How can a binder grip a surface that mixes greasy side chains with polar loops? This site, on a RelE/StbE family addiction module toxin from Cyanobacteriota, presents leucines and aromatic rings among acids, amides and exposed backbone. A partner has to cover the nonpolar parts while replacing the hydrogen bonds that buried polar groups would otherwise make with water.

The target's sequence: MPNNASDIEVALTHRFQRDLRTLAKRYRRIRSDVEPLIEQLQAGELPGDQITGIEYTLFKVRLKNSDIQKGKSAGYRVIYYLKTQARIILVTIYSKSDRADIDNQTLREAIAQFEQDR

The starting binder, a nanobody: QWQLVESGGGLVQAGGSLRLSCTASGFTIKDNIMGWYRQTAGNEREWVAWILNDRMTAYADSVKGRFTISRDNAKNTVYLQMNSLKPEDTAVYYCAAIDESSETGPQTFYWGQGTPVTVSS

Folding the sequences together gives this model.
Amino acid sequence: MPNNASDIEVALTHRFQRDLRTLAKRYRRIRSDVEPLIEQLQAGELPGDQITGIEYTLFKVRLKNSDIQKGKSAGYRVIYYLKTQARIILVTIYSKSDRADIDNQTLREAIAQFEQDR
Amino acid sequence: QWQLVESGGGLVQAGGSLRLSCTASGFTIKDNIMGWYRQTAGNEREWVAWILNDRMTAYADSVKGRFTISRDNAKNTVYLQMNSLKPEDTAVYYCAAIDESSETGPQTFYWGQGTPVTVSS
Repeated sequence: MPNNASDIEVALTHRFQRDLRTLAKRYRRIRSDVEPLIEQLQAGELPGDQITGIEYTLFKVRLKNSDIQKGKSAGYRVIYYLKTQARIILVTIYSKSDRADIDNQTLREAIAQFEQDR
Repeated sequence: QWQLVESGGGLVQAGGSLRLSCTASGFTIKDNIMGWYRQTAGNEREWVAWILNDRMTAYADSVKGRFTISRDNAKNTVYLQMNSLKPEDTAVYYCAAIDESSETGPQTFYWGQGTPVTVSS
């Protein structure tokens, strides 16, 4: 019998991977801070809030940055794309310390590059 | 052709409850992301909830803990149970479906005609 509950794929854009590597140079615990989010998504939870004003179903979620002594409001932001019932794509990650927000055109470009590289 | 028909809207006192229904035809809801949006005059449609399957749901912060999205695949129907209603929940509620058939580019949304909900103080 197929097990449909375990079939949710979490994929990463090139931008997400690059952003993660860049932040990892400053924040040694970033991968362990991100791991619970990936586990939540694979379990079918959809944390965060939907971003408006864009033609993709994108969510922004706040993550604690374990390398600083501040709460989630000062930590990371991850933007993910709910593409299908079984496919979620991590689009970008940034630190609130580095920027307030990511513009919608940057998000469109990250998604387009992912879909081209397929 | 894809159609979505909402029902269950109406006038209710603050603190009350309503259950909205959305019956789909022309496609099978179990194969698609289904959701609810709402809209007040002069504003963009606001996302309320998504359901991908019976265990994968998401809610806007403003409705978490008060609204529950669910579905009955045999009836091809999505529900929104709205409890502890507030005047701020007054809006036209729209059922939405995302067509998952495209591999690239922007997502395609299908909408119902809407069902009005008024919550009086």

All structures and binding effects here come from computation, not experiment. Residues are numbered sequentially along each chain, without an antibody numbering scheme. Each design is made from the best design so far and compared with it.

## Proline at 107

What does Q107P do in the binder's CDR3 loop? Q107 pairs its backbone with that of target E55, hydrogen-bonds to T57 and to the backbones of T57 and L82, and rests against Y81.

Predicted affinity falls sharply, and no reliable bound structure emerges. Proline lacks both the backbone NH and the side-chain amide, so it probably cannot sustain this network.

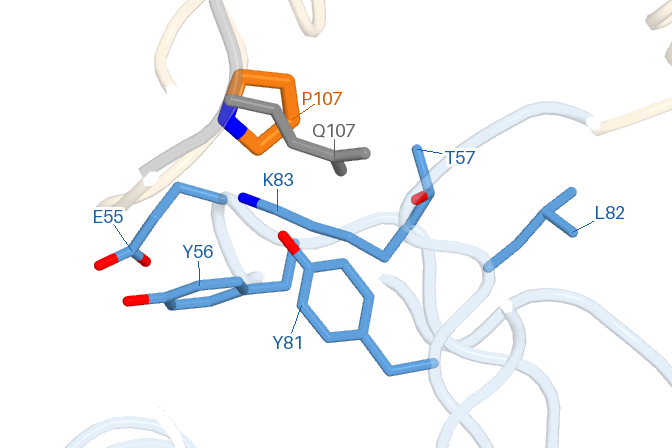
Q107P near target E55, T57, Y81 and L82, with the old side chain gray, the new one orange and target residues blue. Throughout, dashed lines are the polar contacts of just the one model drawn; the text follows the consensus of the predictions, so the two can differ.

## Glycine at 55

What follows from R55G in CDR2, where the arginine only grazes target G44?

The design is predicted to bind far worse and has no dependable placement. So faint a contact does not explain the loss, though glycine may loosen the loop.

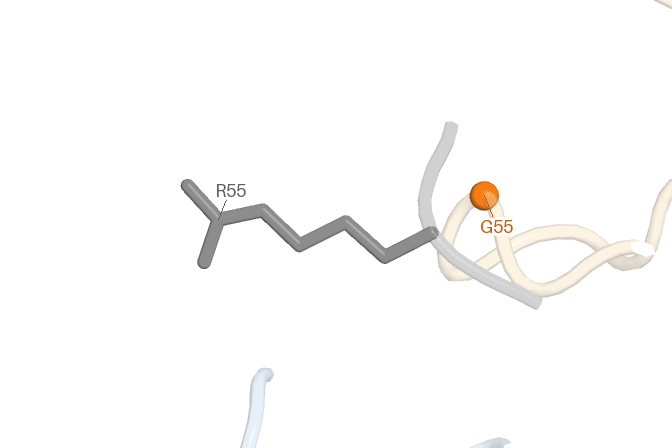
R55G laid onto the earlier design's pose, with no target residue close enough to draw.

## Aromatic rings at 58 and 105

How do A58W and G105Y fare together? In CDR2, A58 touches target L46 and F59, while in CDR3 the backbone of G105 hydrogen-bonds to target E115.

The modelled interface deteriorates badly, leaving the new contacts uncertain. Either ring could be too bulky, but the pair does not separate their effects.

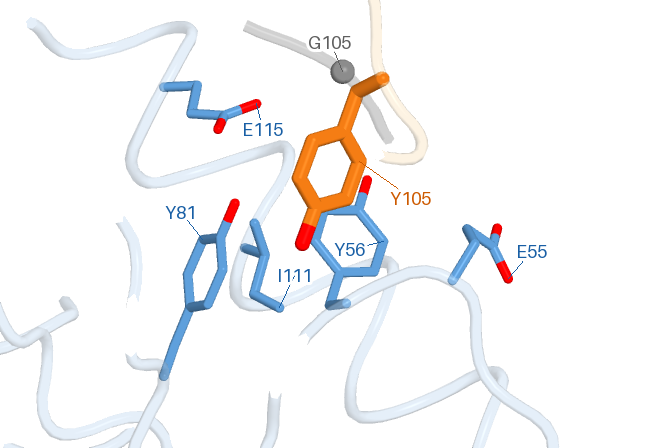
G105Y laid onto the earlier design's pose, near target Y56, Y81, I111 and E115.

## Histidine at 31

Does D31H matter in CDR1, where the backbone of D31 hydrogen-bonds to target Q85?

Predicted affinity is essentially unchanged, and the swap is not kept. H31 merely brushes Q85, which suggests that the original bond contributes little.

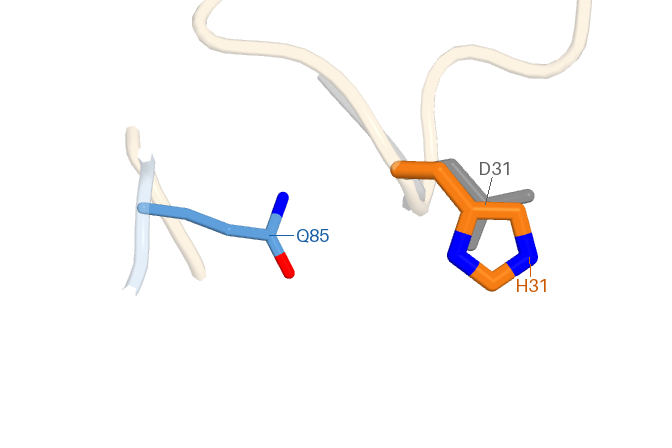
D31H beside target Q85.

## Leucine at 105

What about G105L alone, at the glycine whose backbone bonds to target E115?

This swap is predicted to diminish binding greatly, with no trustworthy complex. Leucine may not fit, or the loop may need a backbone shape that favors glycine. Either reading also suits the design containing G105Y.

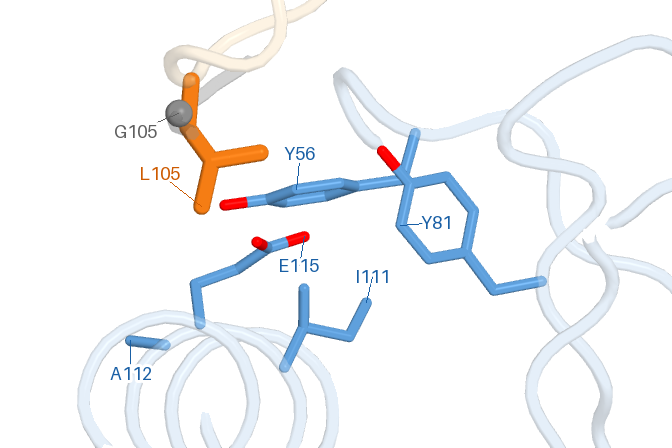
G105L among target Y56, Y81, I111 and E115.

## Asparagine at 104

How does CDR3 respond to T104N, where threonine leans on E115 in a target helix?

Predicted affinity falls, and the asparagine's contacts cannot be assigned with confidence. Threonine's compact, branched shape may help it sit against the helix.

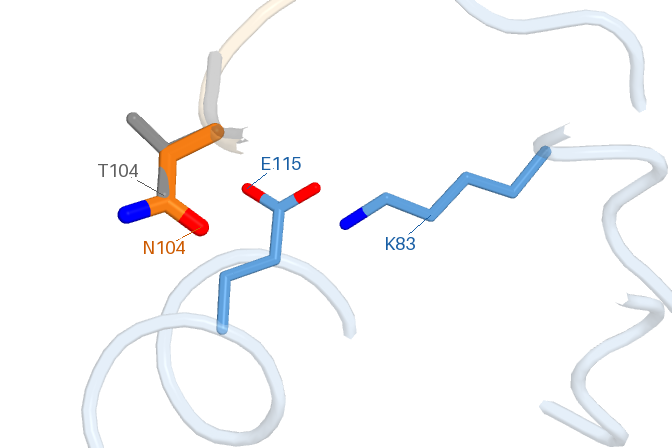
T104N near target K83 and E115.

## Isoleucine at 52

What comes of L52I in CDR2, where leucine lies against target L82 and Q85?

The design is predicted to bind about as well, so leucine stays. I52 keeps both contacts and adds target L46. These similarly sized nonpolar side chains appear roughly interchangeable here.

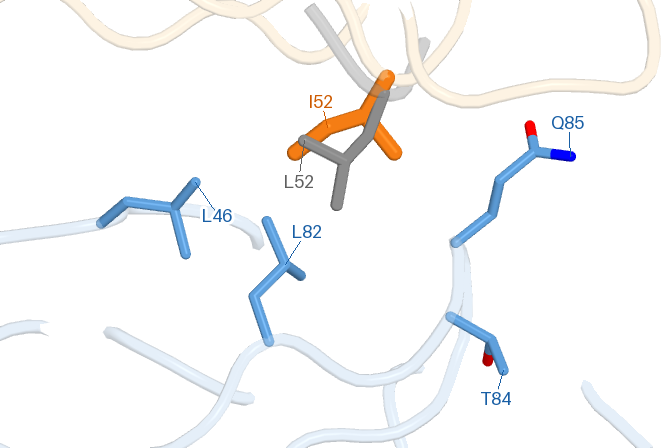
L52I with target L46, L82 and Q85.

## Tyrosine at 104

What happens when T104Y puts a ring in place of the threonine touching target E115?

The modelled interface deteriorates, and the binder's position becomes unclear. With both an amide and a large ring disfavored, threonine's shape seems to matter more than simply having a polar group.

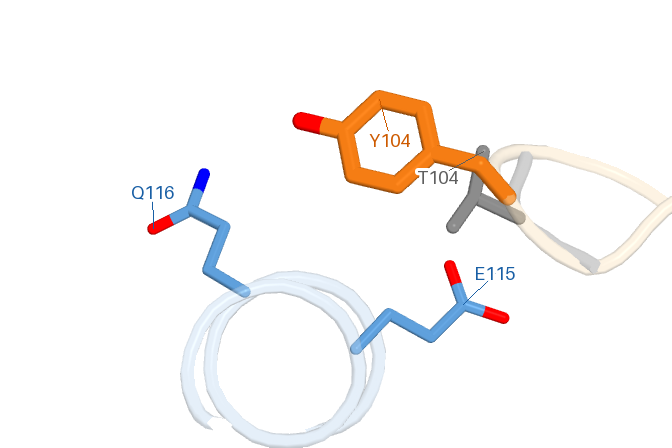
T104Y beside target E115 and Q116.

## Aspartate at 100

What is the effect of E100D in CDR3? The glutamate rests on target T84 and hydrogen-bonds to the backbone of Q85.

The design is predicted to bind worse and yields no convincing bound arrangement. Aspartate keeps the charge but is one carbon shorter, so reach is the likely problem.

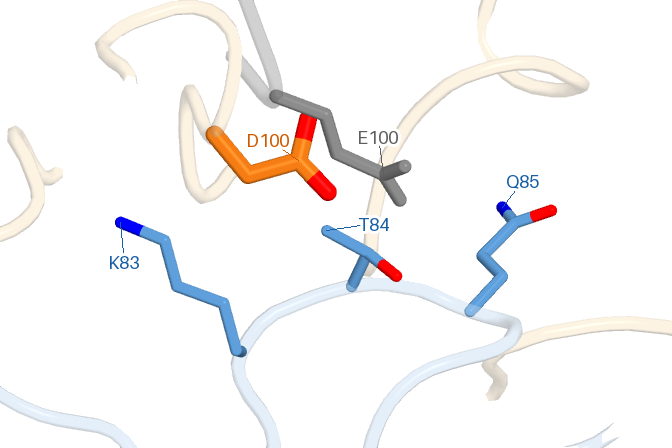
E100D next to target K83, T84 and Q85.

## Asparagine at 107

How does Q107N fare, shortening the amide-bearing residue that engages target E55, T57, Y81 and L82?

Predicted affinity falls steeply, with no secure pose, and the starting nanobody remains the best design so far. Read alongside Q107P, this suggests that the site needs an amide held at glutamine's length.

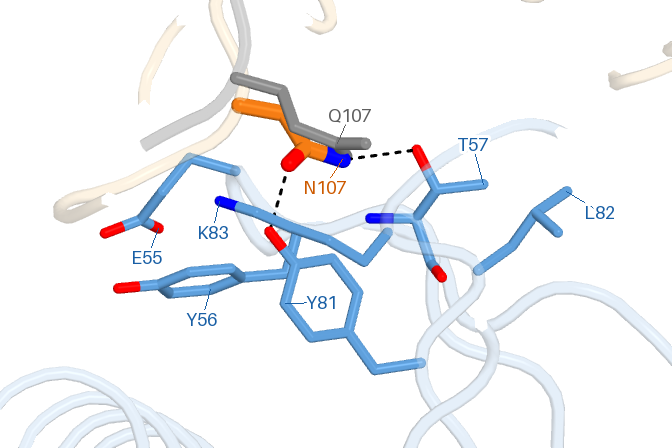
Q107N among target E55, T57, Y81 and L82.

## Arginine at 52, serine at 53

What do L52R and N53S do together in CDR2? L52 touches target L82 and Q85, whereas N53 has no consistent partner.

Predicted affinity rises, and both swaps are carried forward. R52 lies along target I8, G44 and Q85 and hydrogen-bonds to the Q85 backbone, while S53 bonds to Q85 through both backbone and side chain. Elsewhere, the binder's framework residue E44 gains a hydrogen bond to the backbone of target G53. Binder K30 loses its bond to Q85, and binder I33 leaves L82 and T84.

Better hydrogen bonding around Q85 plausibly outweighs those losses, though neither swap can take the credit alone.

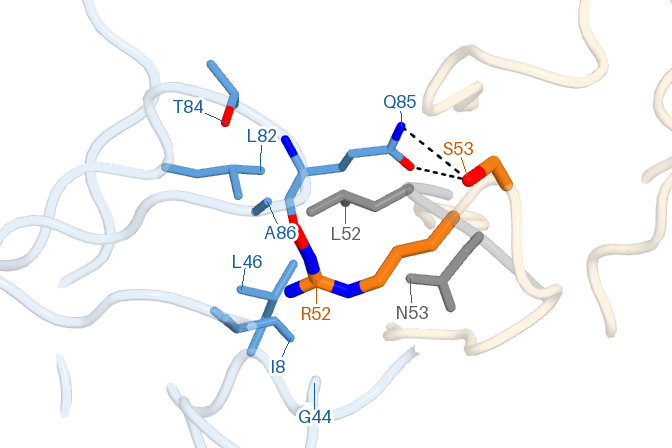
L52R and N53S with target I8, G44, L82 and Q85.

## Leucine at 109

Does F109L make a difference in CDR3, where phenylalanine only skims target T57?

The modelled interface improves, making this the best design so far. L109 itself still hardly meets T57, but binder I98 now contacts target L82, and binder Q107 contacts target Y56. The benefit may be indirect, with a smaller side chain letting the loop settle.

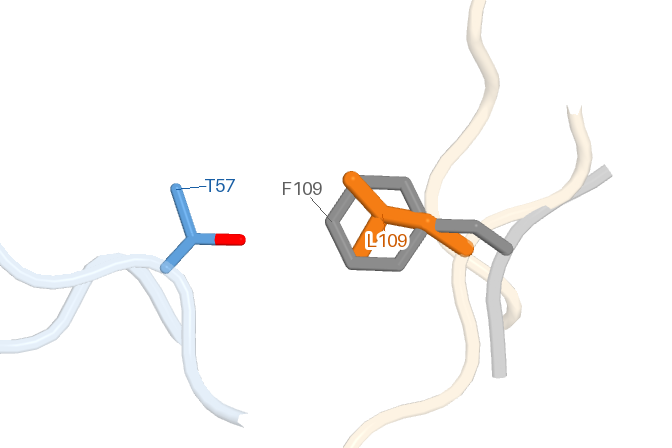
F109L near target T57.

## Proline at 107 in a new setting

What does Q107P do in this background? Q107 now sits against target Y56 and Y81 and hydrogen-bonds to T57 and the backbones of E55, T57, L82 and K83.

It is again predicted to diminish binding severely, leaving no credible complex. The gains elsewhere apparently cannot replace the glutamine's network.

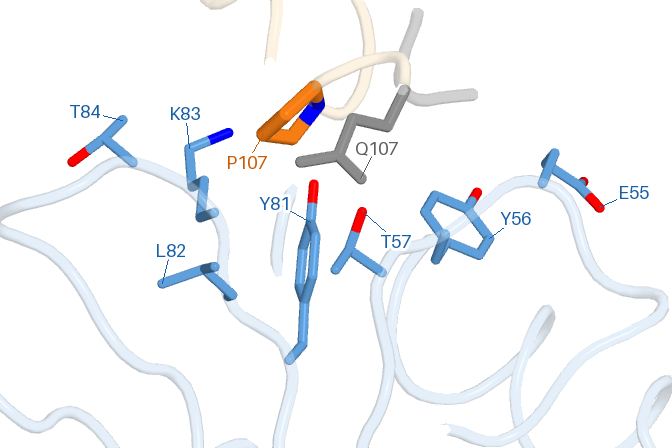
Q107P among target E55, Y56, T57, Y81, L82 and K83.

## Arginine at 56

How does M56R play out in CDR2, where methionine currently touches target A5 and G44?

The design is predicted to bind better, and the swap is kept. R56 rests on target A43 and hydrogen-bonds to its backbone, while binder R52 renews its contact with G44 and Q85. A43 lies at a helix end, where an exposed carbonyl would suit arginine, a hydrogen-bond donor as methionine's side chain is not.

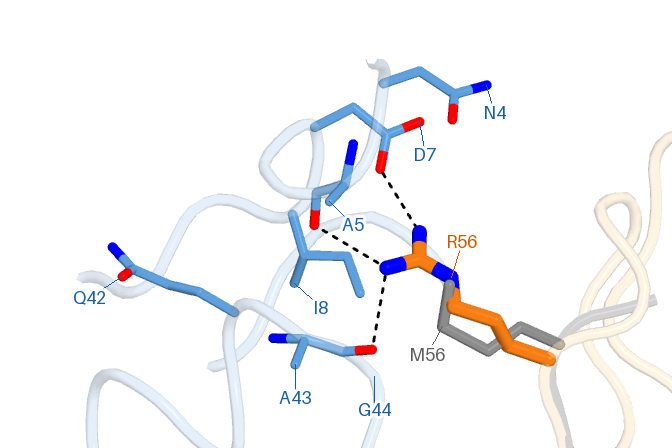
M56R near target A5, A43 and G44.

## Glutamate at 31, leucine at 52

What results from combining D31E with R52L? The backbone of D31 bonds to target Q85, and R52 touches target I8, G44 and Q85 while bonding to the Q85 backbone.

Predicted affinity falls a long way, and neither swap is kept. E31 preserves its backbone bond, but L52 touches L46 and Q85 without arginine's hydrogen bond. Other contacts shift: binder W47 trades target L46 for D49, and binder W50 gains a bond to target Q50. Losing arginine is the likelier cause, although this pair cannot prove it.

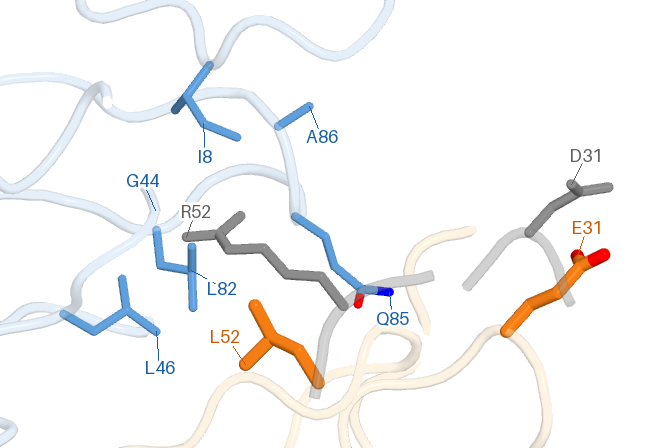
R52L and D31E with target I8, G44, L46 and Q85.

## Threonine at 52

What does R52T do by itself, replacing the arginine that spans target I8, G44 and Q85?

The modelled interface deteriorates greatly, so arginine stays. T52 touches only Q85, without the backbone bond. Binder R56 loses its hold on target A43, and binder W50 leaves L82. New contacts from binder I33 to target L82 and binder P106 to target Y56 do not compensate. Arginine's reach probably both secures its own contacts and helps position the rest of CDR2.

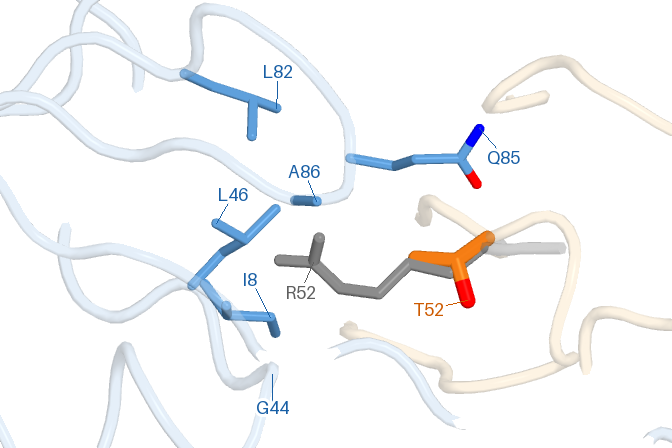
R52T with target I8, G44, L82 and Q85.

## The resulting nanobody

The best design overall carries L52R, N53S, M56R and F109L. It is predicted to bind far better than the starting nanobody, and its interface is modelled with confidence.

Its sequence: QWQLVESGGGLVQAGGSLRLSCTASGFTIKDNIMGWYRQTAGNEREWVAWIRSDRRTAYADSVKGRFTISRDNAKNTVYLQMNSLKPEDTAVYYCAAIDESSETGPQTLYWGQGTPVTVSS

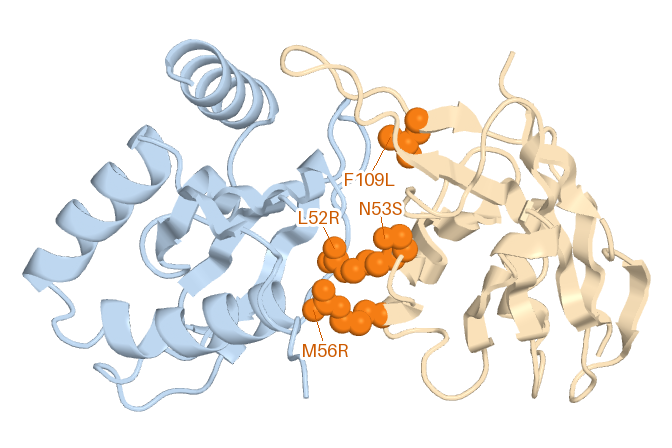
The whole final complex, with the target pale blue, the binder pale orange and the side chains changed by L52R, N53S, M56R and F109L as orange spheres.

## What does this target want from a binder?

The predictions favor polar side chains long enough to reach exposed target backbone. In CDR3, these are glutamine at 107, bridging the target's segments around T57 and L82, and glutamate at 100, reaching Q85. In CDR2, they are arginines at 52 and 56, reaching Q85 and A43. Serine at 53 also bonds to Q85, though its separate worth is untested.

Nonpolar cover accompanies these bonds: binder W47, W50, A58 and I98 together meet target L46, F59 and L82. Near target E115, the predictions prefer the compact T104 and G105. Residues with little direct contact also count, with leucine favored over phenylalanine at 109 and arginine over glycine at 55, while position 31 tolerates histidine.

The predictions argue against shortening the binder's side chains at 52, 100 or 107, placing proline at 107, and adding bulk at 104 or 105. Keeping the same functional group does not preserve predicted binding when its reach changes, as E100D and Q107N suggest.